The starting design is an antibody Fv that sits across a barstar domain-containing protein from Gammaproteobacteria. Its heavy chain lies against the target's helices, while its light chain covers the neighbouring strands.

Target sequence: MDVTFFTEVDDNAFKSSDDIPDDSILGGGRFTKDNISELLECFKSGSSAQTDNLWLLSVNFSETLSIIDDEKIKIIAEHWSQESSWGNTDVNAVDLANHLLELKYSYSNSSKRIWVFFE

Starting design: VH: QVQLQESGPGLVKPSQTLSLTCSFSGFSISTGGYYVGWIRQPSGKGLEWLAHIYSADLTEYNPSLKSRLTISKDTSKNQVSLKITSVTAADTAVYFCARGLYGRPDDQSWGQGTLVTVSS VL: DIQMTQSTSSLSASVGDRVTITCRASQSVRFYLNWYQQKPGKAVKLLIYWAKRLASGVPSRFSGSGSGTDYTLTISSLQQEDFATYFCQQRYGSLLTFGQGTKLEIK

Co-folded model of the target and the binder:
């Protein structure tokens, strides 16, 4: 699925990633819902689904993301790459680390909650 | 303002190792949140990505060239280097370095390029 | 590997023209598509990031559009300084790949 991490949602008209304000986008990629659930577990975090495809991540995720250093991101990416949701997919831990580093640096100094949209 | 300058040998003989250096001004590679890449362009042809090195010491290589490439950094000299082993005429190109920042996709800086010719 | 194809290698236009350059990816690259301008003897310049966002200092006559596999760069009113080669580039996959380039020549 195409996945977008972002900080602003307009509840009244939300249908697709086109409804996400461009300046609120933190990053994304192609992941399954199970991939993202396992990522949240690596952060000791969770989510609440507003819809099946629109999740609000726990405050713990954004709080951890705001203080985590690059070495810990690399460790999390390695653990995430070893989770079962990848199945037989050849996943690259460096590629996952780069996705997480993009989220970390994009989120820098924000106090807003993080949303995830699957489409 | 960030400036990048490529430095290379100009002329290299086949089978030798090509060494390239990217020097930075207005930017320190001892900081975090960056990536530096090497890109080459044969005369009259398109751009080919070769490698990235990241501030967290992660490296990535073009799979078709991986066995011949080594990217590294020297923080004391504020430089990033690329080595290409066993060069052939196919490695004749202009070589660029470029720097990007995580969380700033609008901000990239490229060098002007350095020509390397592989000829016997 | 995600291959980027710019089917037009060369394009001629006059100052003041509206110009469109196209780029096709072999699979979806979502919004991770950049456009670059290359002039002889000059550093490559980022024009567009995330398919449609102008990079800092880029004139508003440049715009990007597209999604999935099909992308366009548009110059709404061509200027003398816009003759250059234009490349698309995807950053979605782990192997970064560029289109072959489209050379814009001014009549």
């Amino acid at each position: 699925m195409d996945v977008t991490f972002f900080t602003e949602v307009d509840d009244n008209a939300f249908k697709s990633s086109d409804d996400i304000p461009d300046d609120s986008i933190l990053g994304g990629g192609r992941f399954t819902k199970d991939n993202i659930s396992e990522l949240l577990e690596c952060f000791k975090s969770g989510s609440s689904a507003q819809t099946d495809n629109l999740w609000l991540l726990s405050v713990n995720f954004s709080e951890t993301l705001s203080i985590i250093d690059d070495e810990k991101i690399k460790i999390i990416a390695e653990h995430w790459s070893q989770e079962s949701s990848w199945g037989n997919t050849d996943v690259n831990a460096v590629d996952l680390a780069n996705h997480l580093l993009e989220l970390k640096y994009s989120y820098s100094n924000s106090s807003k909650r993080i949303w995830v949209f699957f489409e | 303002q960030v400036q990048l300058q490529e430095s290379g040998p100009g002329l290299v003989k086949p089978s030798q190792t090509l060494s390239l250096t990217c020097s930075f001004s207005g930017f320190s590679i001892s900081t975090g949140g960056y990536y530096v890449g090497w890109i080459r362009q044969p005369s009259g042809k398109g751009l080919e990505w070769l490698a990235h090195i990241y501030s967290a010491d992660l490296t990535e290589y073009n799979p078709s060239l991986k066995s011949r490439l080594t990217i590294s950094k020297d923080t004391s000299k504020n430089q990033v280097s690329l080595k290409i082993t066993s060069v052939t005429a196919a490695d004749t190109a202009v070589y660029f370095c470029a720097r990007g920042l995580y969380g700033r996709p609008d901000d990239q800086s490229w060098g002007q390029g350095t020509l390397v010719t592989v000829s016997s | 590997d995600i291959q980027m194809t710019q089917s037009t290698s060369s394009l001629s236009a006059s100052v003041g023209d509206r110009v469109t350059i196209t780029c096709r990816a072999s699979q979806s690259v979502r919004f991770y598509l950049n456009w670059y301008q290359q002039k002889p003897g000059k550093a490559v310049k980022l024009l567009i990031y995330w398919a449609k966002r102008l990079a800092s200092g880029v004139p508003s006559r440049f715009s990007g559009s597209g999604s999935g596999t099909d992308y366009t760069l548009t110059i709404s009113s061509l200027q003398q300084e816009d003759f250059a080669t234009y490349f698309c580039q995807q950053r979605y996959g782990s192997l970064l790949t560029f289109g072959q380039g489209t050379k814009l020549e001014i009549k």

Residues are numbered sequentially along each chain, not by an antibody scheme. The heavy loops meet target K74 and the helix running from V94 to Y105, and the light loops reach target D2, D22, I25 and R30. All structures and effects on binding described here come from computational prediction, not measurement. Each trial is compared with the reference, the best design so far.

What does light R30→I do in CDR-L1? The variant is predicted to bind more tightly and becomes the reference. Arginine rests against target D2, hydrogen-bonds to T4 and the V3 backbone, and forms a salt bridge with E119. Isoleucine gives up those polar links and sits against D2 and G29. A compact hydrophobic group may suit these strands better than a long, charged one that is costly to immobilize and strip of water.

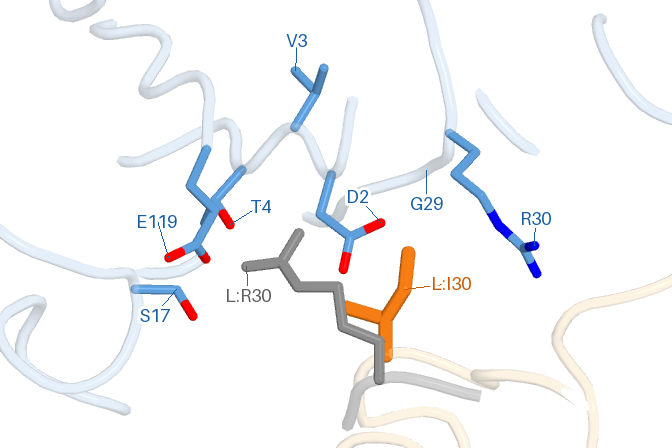
Light R30→I near target D2, V3, T4, G29 and E119, with the old side chain gray, the new one orange and target residues blue. Only one of the repeated predictions is pictured each time, with dashes for its possible hydrogen bonds; the discussion ignores those that don't recur across predictions.

How does heavy G103→K + light Y32→K + light S94→I fare? It is predicted to be severely damaging, and the antibody can no longer be placed reliably. In the reference, the heavy G103 backbone hydrogen-bonds to target E102, light Y32 bonds to the target G28 backbone, and light S94 grazes target N92 and D95. Any of the substitutions could be responsible.

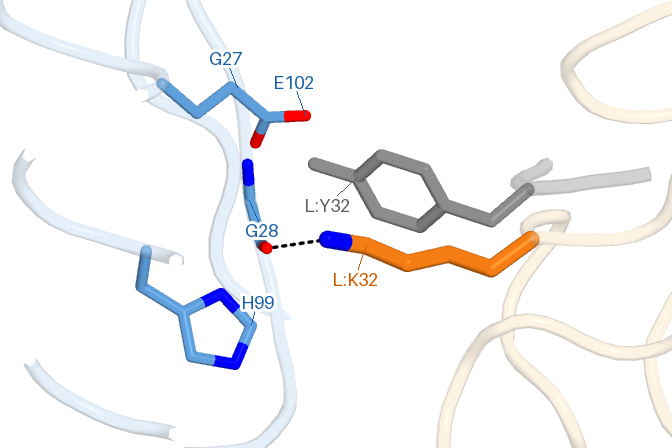
Light Y32→K beside target G27, G28, H99 and E102.

What about light R53→K in CDR-L2? This design is predicted to bind more weakly. Both side chains lie against target D22, but lysine forms a salt bridge where arginine hydrogen-bonds to the backbone. The backbone bond may be worth more here than the charge pairing.

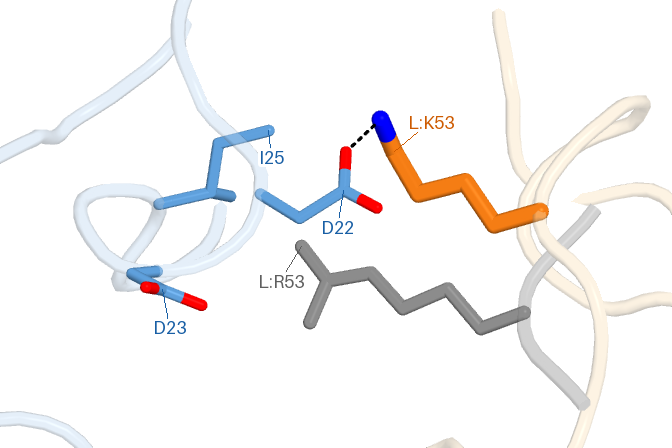
Light R53→K beside target D22, D23 and I25.

What follows from heavy G33→E + light Y32→V? Much weaker binding is predicted. Heavy E33 touches target Y105 but lacks glycine's backbone hydrogen bond to it, and light V32 loses tyrosine's hold on target G28. Nearby contacts rearrange: light F31 leaves target I25, and light K52 gains a salt bridge with target D18. The lost hydrogen bonds plausibly matter, though their effects cannot be separated.

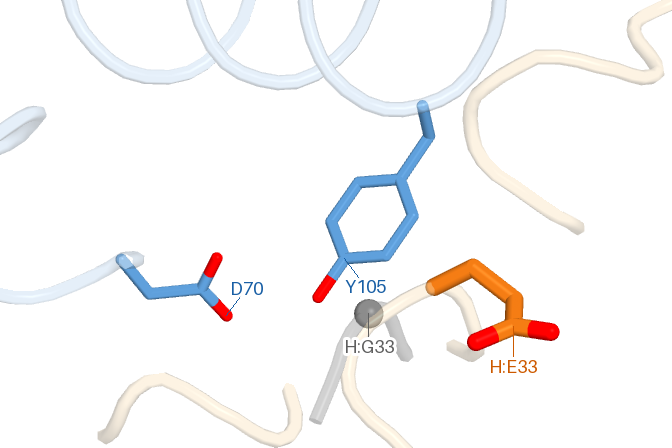
Heavy G33→E with target D70 and Y105.

How does heavy A56→G in CDR-H2 compare? It is predicted to be deleterious. The backbone hydrogen bond to target K74 survives, but heavy G103 loses its bond to target E102, which light Y32 takes up. Removing the methyl group may loosen the loop and alter how the antibody settles.

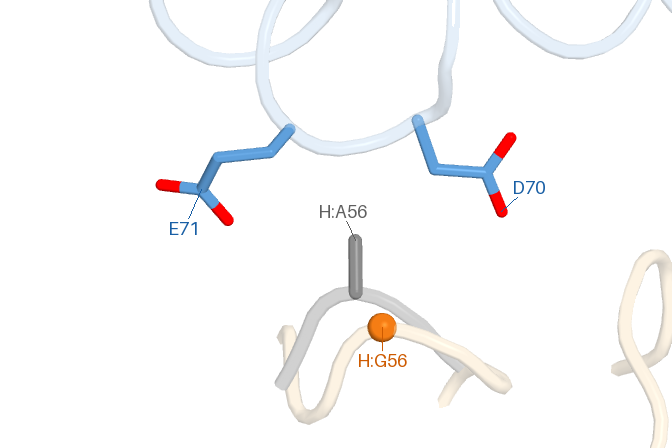
Heavy A56→G near target D70 and E71.

What happens with heavy G32→Y in CDR-H1? The prediction is far weaker binding, with no dependable bound arrangement. Glycine only brushes target D70 and Y105. A bulky aromatic ring may have too little room here.

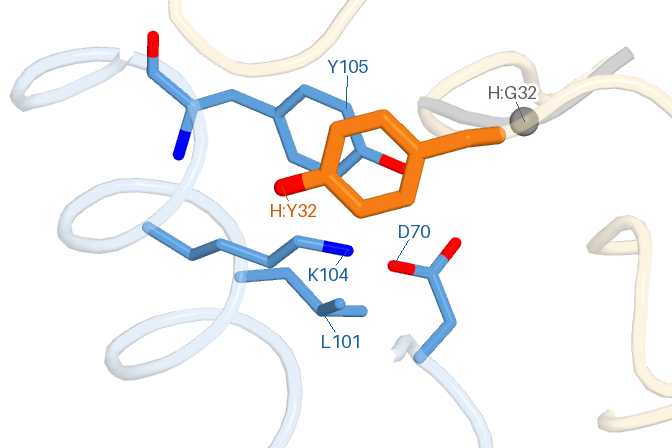
Heavy G32→Y laid onto the reference pose, near target D70, L101, K104 and Y105.

And heavy A56→G + light I30→R + light K52→S? Together they are predicted to be strongly deleterious, leaving the binding mode uncertain. The set removes isoleucine's fit against target D2 and G29 and the lysine that pairs with target D22. Heavy G56 and light R30 are each already disfavored, so the cost of serine itself is unknown.

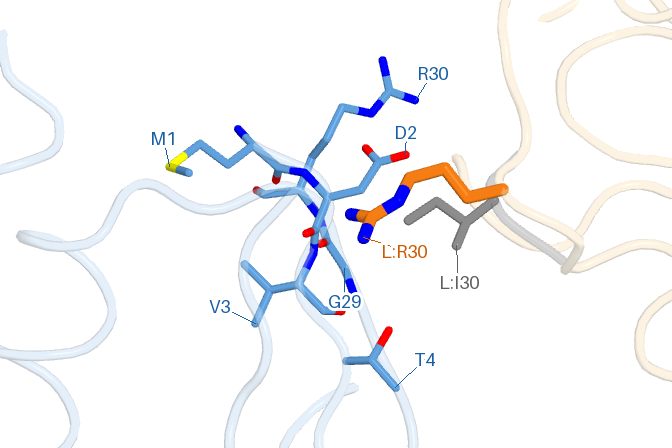
Light I30→R laid onto the reference pose, near target D2, T4, G29 and R30.

What is the effect of light F31→W + light R53→S? The pair is predicted to be damaging. Tryptophan keeps phenylalanine's contacts with target I25 and G27 and adds T4 and G28. Serine hydrogen-bonds to target D22 but no longer rests against it, and heavy G103 again cedes target E102 to light Y32. The larger ring's wider reach brings no net gain in this combination.

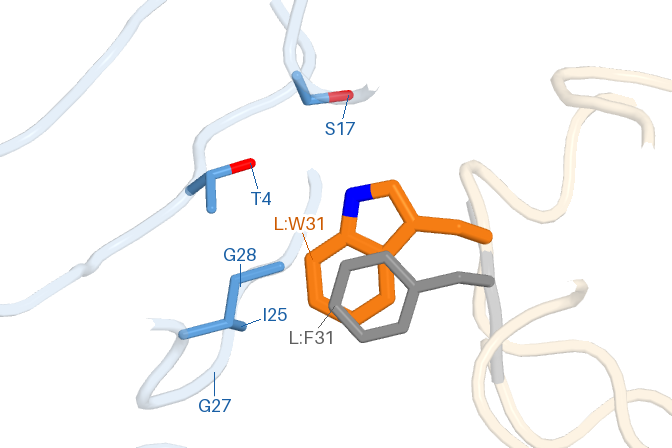
Light F31→W among target T4, I25, G27 and G28.

How does light Y92→W play out in CDR-L3? It is predicted to be neutral, and the reference stays. Tyrosine lies against target G29, R30 and H99 and bonds to the R30 backbone, whereas tryptophan only leans on R30. A new salt bridge between light R53 and target D22 may offset the losses.

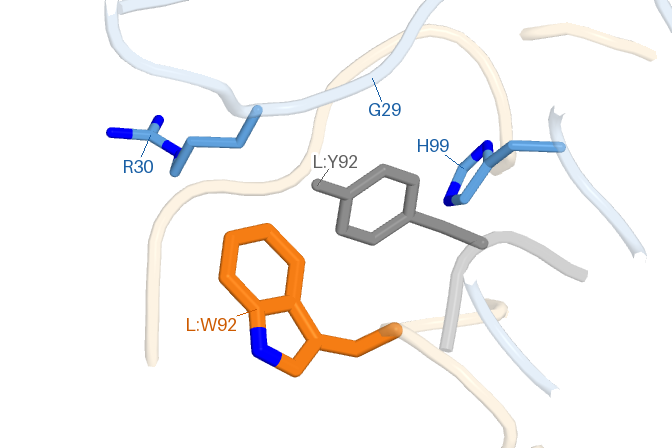
Light Y92→W with target G29, R30 and H99.

What comes of heavy A56→V + heavy Y102→L? Tighter binding is predicted, and both substitutions enter the reference. Valine nestles against target D70, E71 and K74, while the backbone bond to K74 passes to heavy D57. In CDR-H3, leucine keeps contact with target E102 and Y105 but gives up tyrosine's contacts with N98 and L101. Valine's fuller fit against the helix is a plausible source of the gain, although neither change is tested alone.

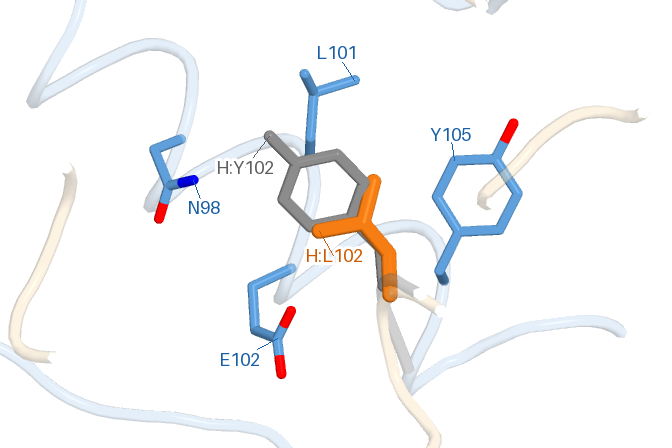
Heavy Y102→L against target N98, L101, E102 and Y105.

Where does heavy T31→A + heavy G32→D + light R53→K lead? The set is predicted to be tolerated, with no real gain, and is not kept. Heavy position 31 makes no lasting contact either way, and heavy D32 brings its negative charge near target D70. Light K53 this time preserves the bond to the target D22 backbone, which may explain why it carries no evident cost.

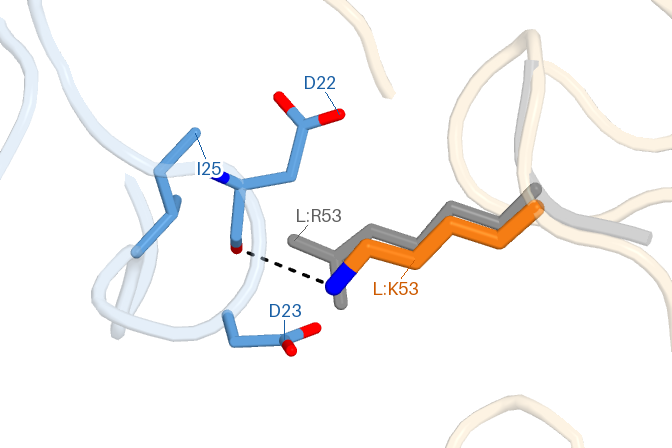
Light R53→K near target D22, D23 and I25.

What does heavy Y54→F + light I30→Q + light S94→R do? The variant is predicted to bind much more weakly. Phenylalanine touches target N98 but lacks the hydroxyl to bond with it. Glutamine loses isoleucine's contacts with target D2, G29 and R30, and arginine trades serine's hydrogen bonds to target D95 for a glancing approach to D90 and N92. The whole antibody shifts, perhaps because several anchors go at once.

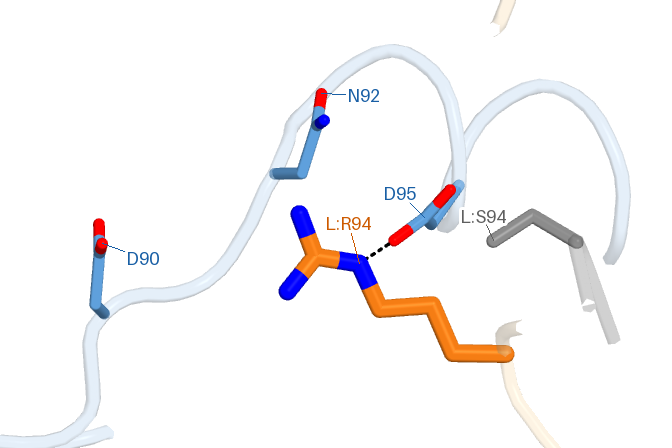
Light S94→R near target D90, N92 and D95, with the old binder laid onto the new pose.

How about heavy D57→G + light R91→K? This pair is predicted to be deleterious. Glycine loses the backbone bond to target K74, and lysine lacks even arginine's faint contact with target N98. Heavy V56 also slips off target E71, and heavy L102 off target E102, suggesting that one or both replaced residues help position the loops.

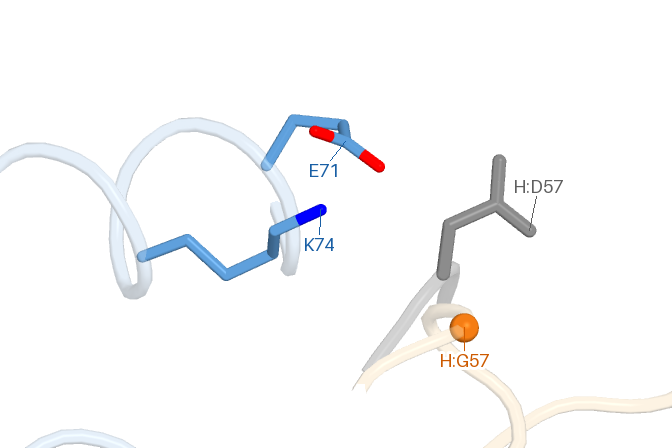
Heavy D57→G beside target E71 and K74.

What results from heavy G103→T + light F31→Y + light Y92→E? A large loss of binding is predicted, and no trustworthy arrangement emerges. The substitutions affect the residue bonded to target E102, the ring on target I25 and G27, and the ring on target G29, R30 and H99. Heavy position 103 may have little room for a side chain, but it is not changed alone.

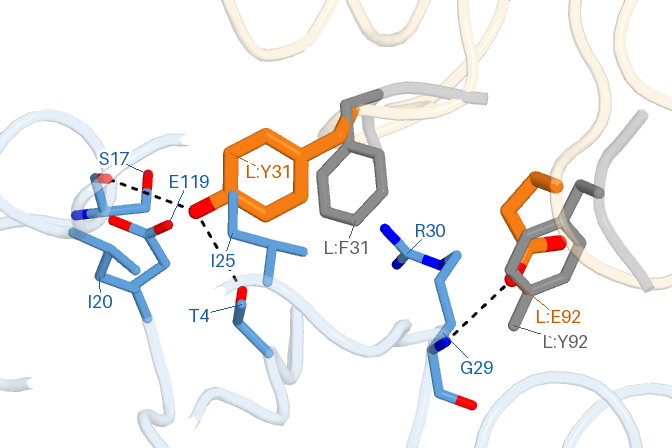
Light F31→Y + light Y92→E near target T4, I25, G29 and R30.

How does heavy V56→G + light R91→H + light G93→F turn out? It is predicted to be highly damaging. Glycine gives up valine's close fit against target D70, E71 and K74, and heavy D57 loses its bond to K74. Histidine finds no steady partner, and phenylalanine merely skims target D95. The result fits a preference for a side chain at heavy position 56, though the light changes may contribute.

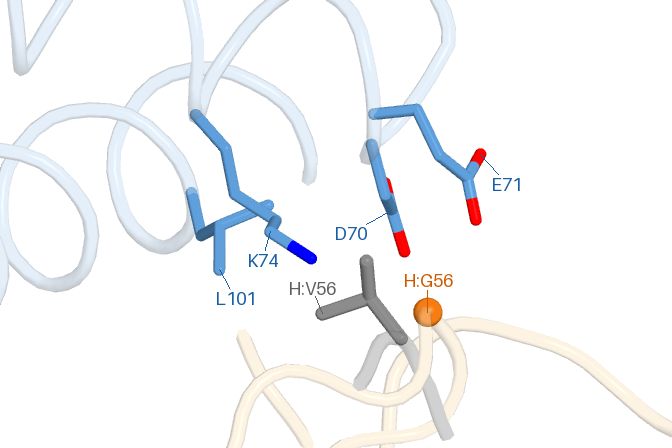
Heavy V56→G with target D70, E71, K74 and L101.

What happens with heavy Y35→L + light R53→K + light L95→V? The combination is predicted to be beneficial and becomes the reference. Neither heavy position 35 nor light position 95 holds the target before or after, and light K53 keeps arginine's contacts with target D22. Elsewhere, heavy E60 gains a hydrogen bond to target N92, heavy L102 reaches target L101, and light R91 forms a salt bridge with target E102, while heavy D57 releases target K74. The smaller supporting side chains may let the loops settle differently, but no single substitution can take the credit.

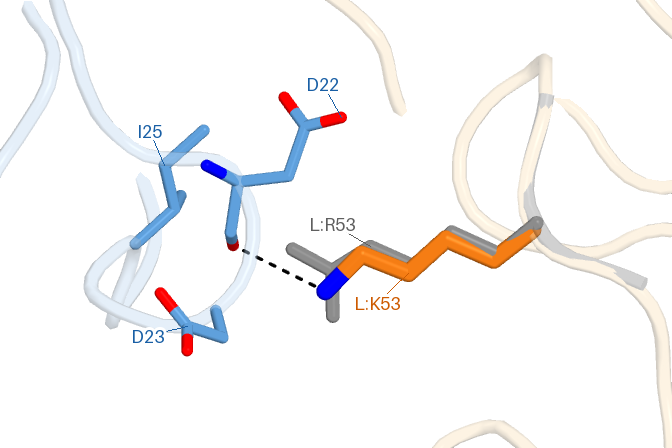
Light R53→K alongside target D22, D23 and I25.

What does light R91→T do in CDR-L3? The variant is predicted to bind far more weakly, with no reliable placement on the target. In the reference, arginine hydrogen-bonds to target N98 and pairs with E102. Threonine is short and uncharged, so it probably cannot reach across to that helix.

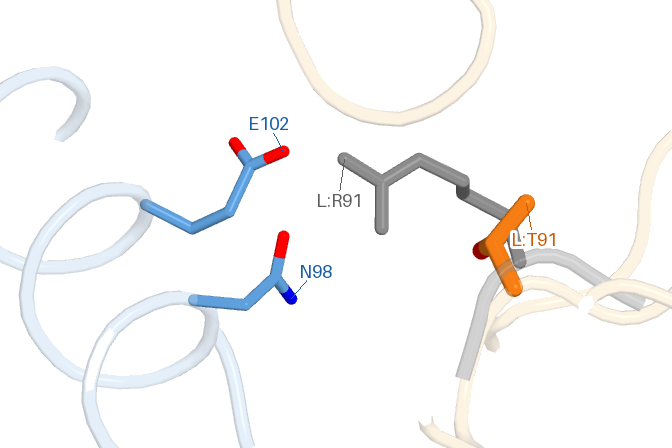
Light R91→T laid onto the reference pose, with target N98 and E102.

The best design overall carries heavy Y35→L + A56→V + Y102→L and light R30→I + R53→K + L95→V. It is predicted to bind much more tightly than the start, with a confidently modelled interface.

Final design: VH: QVQLQESGPGLVKPSQTLSLTCSFSGFSISTGGYLVGWIRQPSGKGLEWLAHIYSVDLTEYNPSLKSRLTISKDTSKNQVSLKITSVTAADTAVYFCARGLLGRPDDQSWGQGTLVTVSS VL: DIQMTQSTSSLSASVGDRVTITCRASQSVIFYLNWYQQKPGKAVKLLIYWAKKLASGVPSRFSGSGSGTDYTLTISSLQQEDFATYFCQQRYGSVLTFGQGTKLEIK

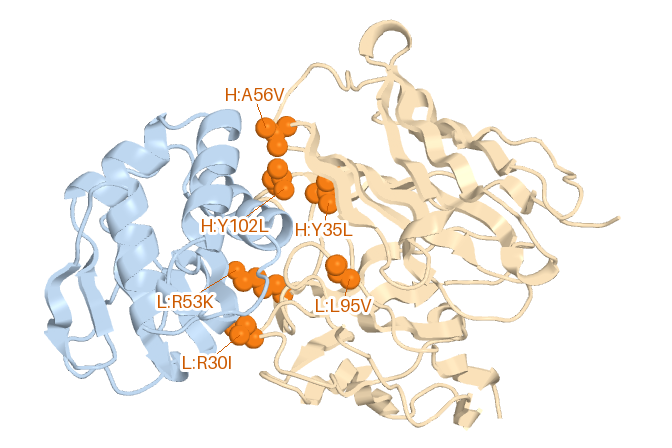
The final complex, with the target pale blue, the binder pale orange and side chains that differ from the start as orange spheres.

Against this target's helices, the predictions favor modest hydrophobic side chains: valine at heavy 56 for target D70, E71 and K74, together with leucine at heavy 102 for target L101, E102 and Y105. They strongly favor keeping the long, positive light R91 facing target N98 and E102. Hydrogen bonds from heavy Y54, light S94 and the backbones of heavy G33 and G103 complete this side, though these positions are changed only in combinations.

Over the strands, the predictions favor isoleucine at light 30 and aromatic rings at light 31, 32 and 92. At target D22, the favored designs have a salt bridge from light K52 and an arginine or lysine at light 53 that bonds to the target backbone. The predictions argue against a bulky ring at heavy 32, glycine at heavy 56, arginine at light 30 and a short, neutral side chain at light 91. With less certainty, they also discourage replacing the glycines at heavy 33 and 103.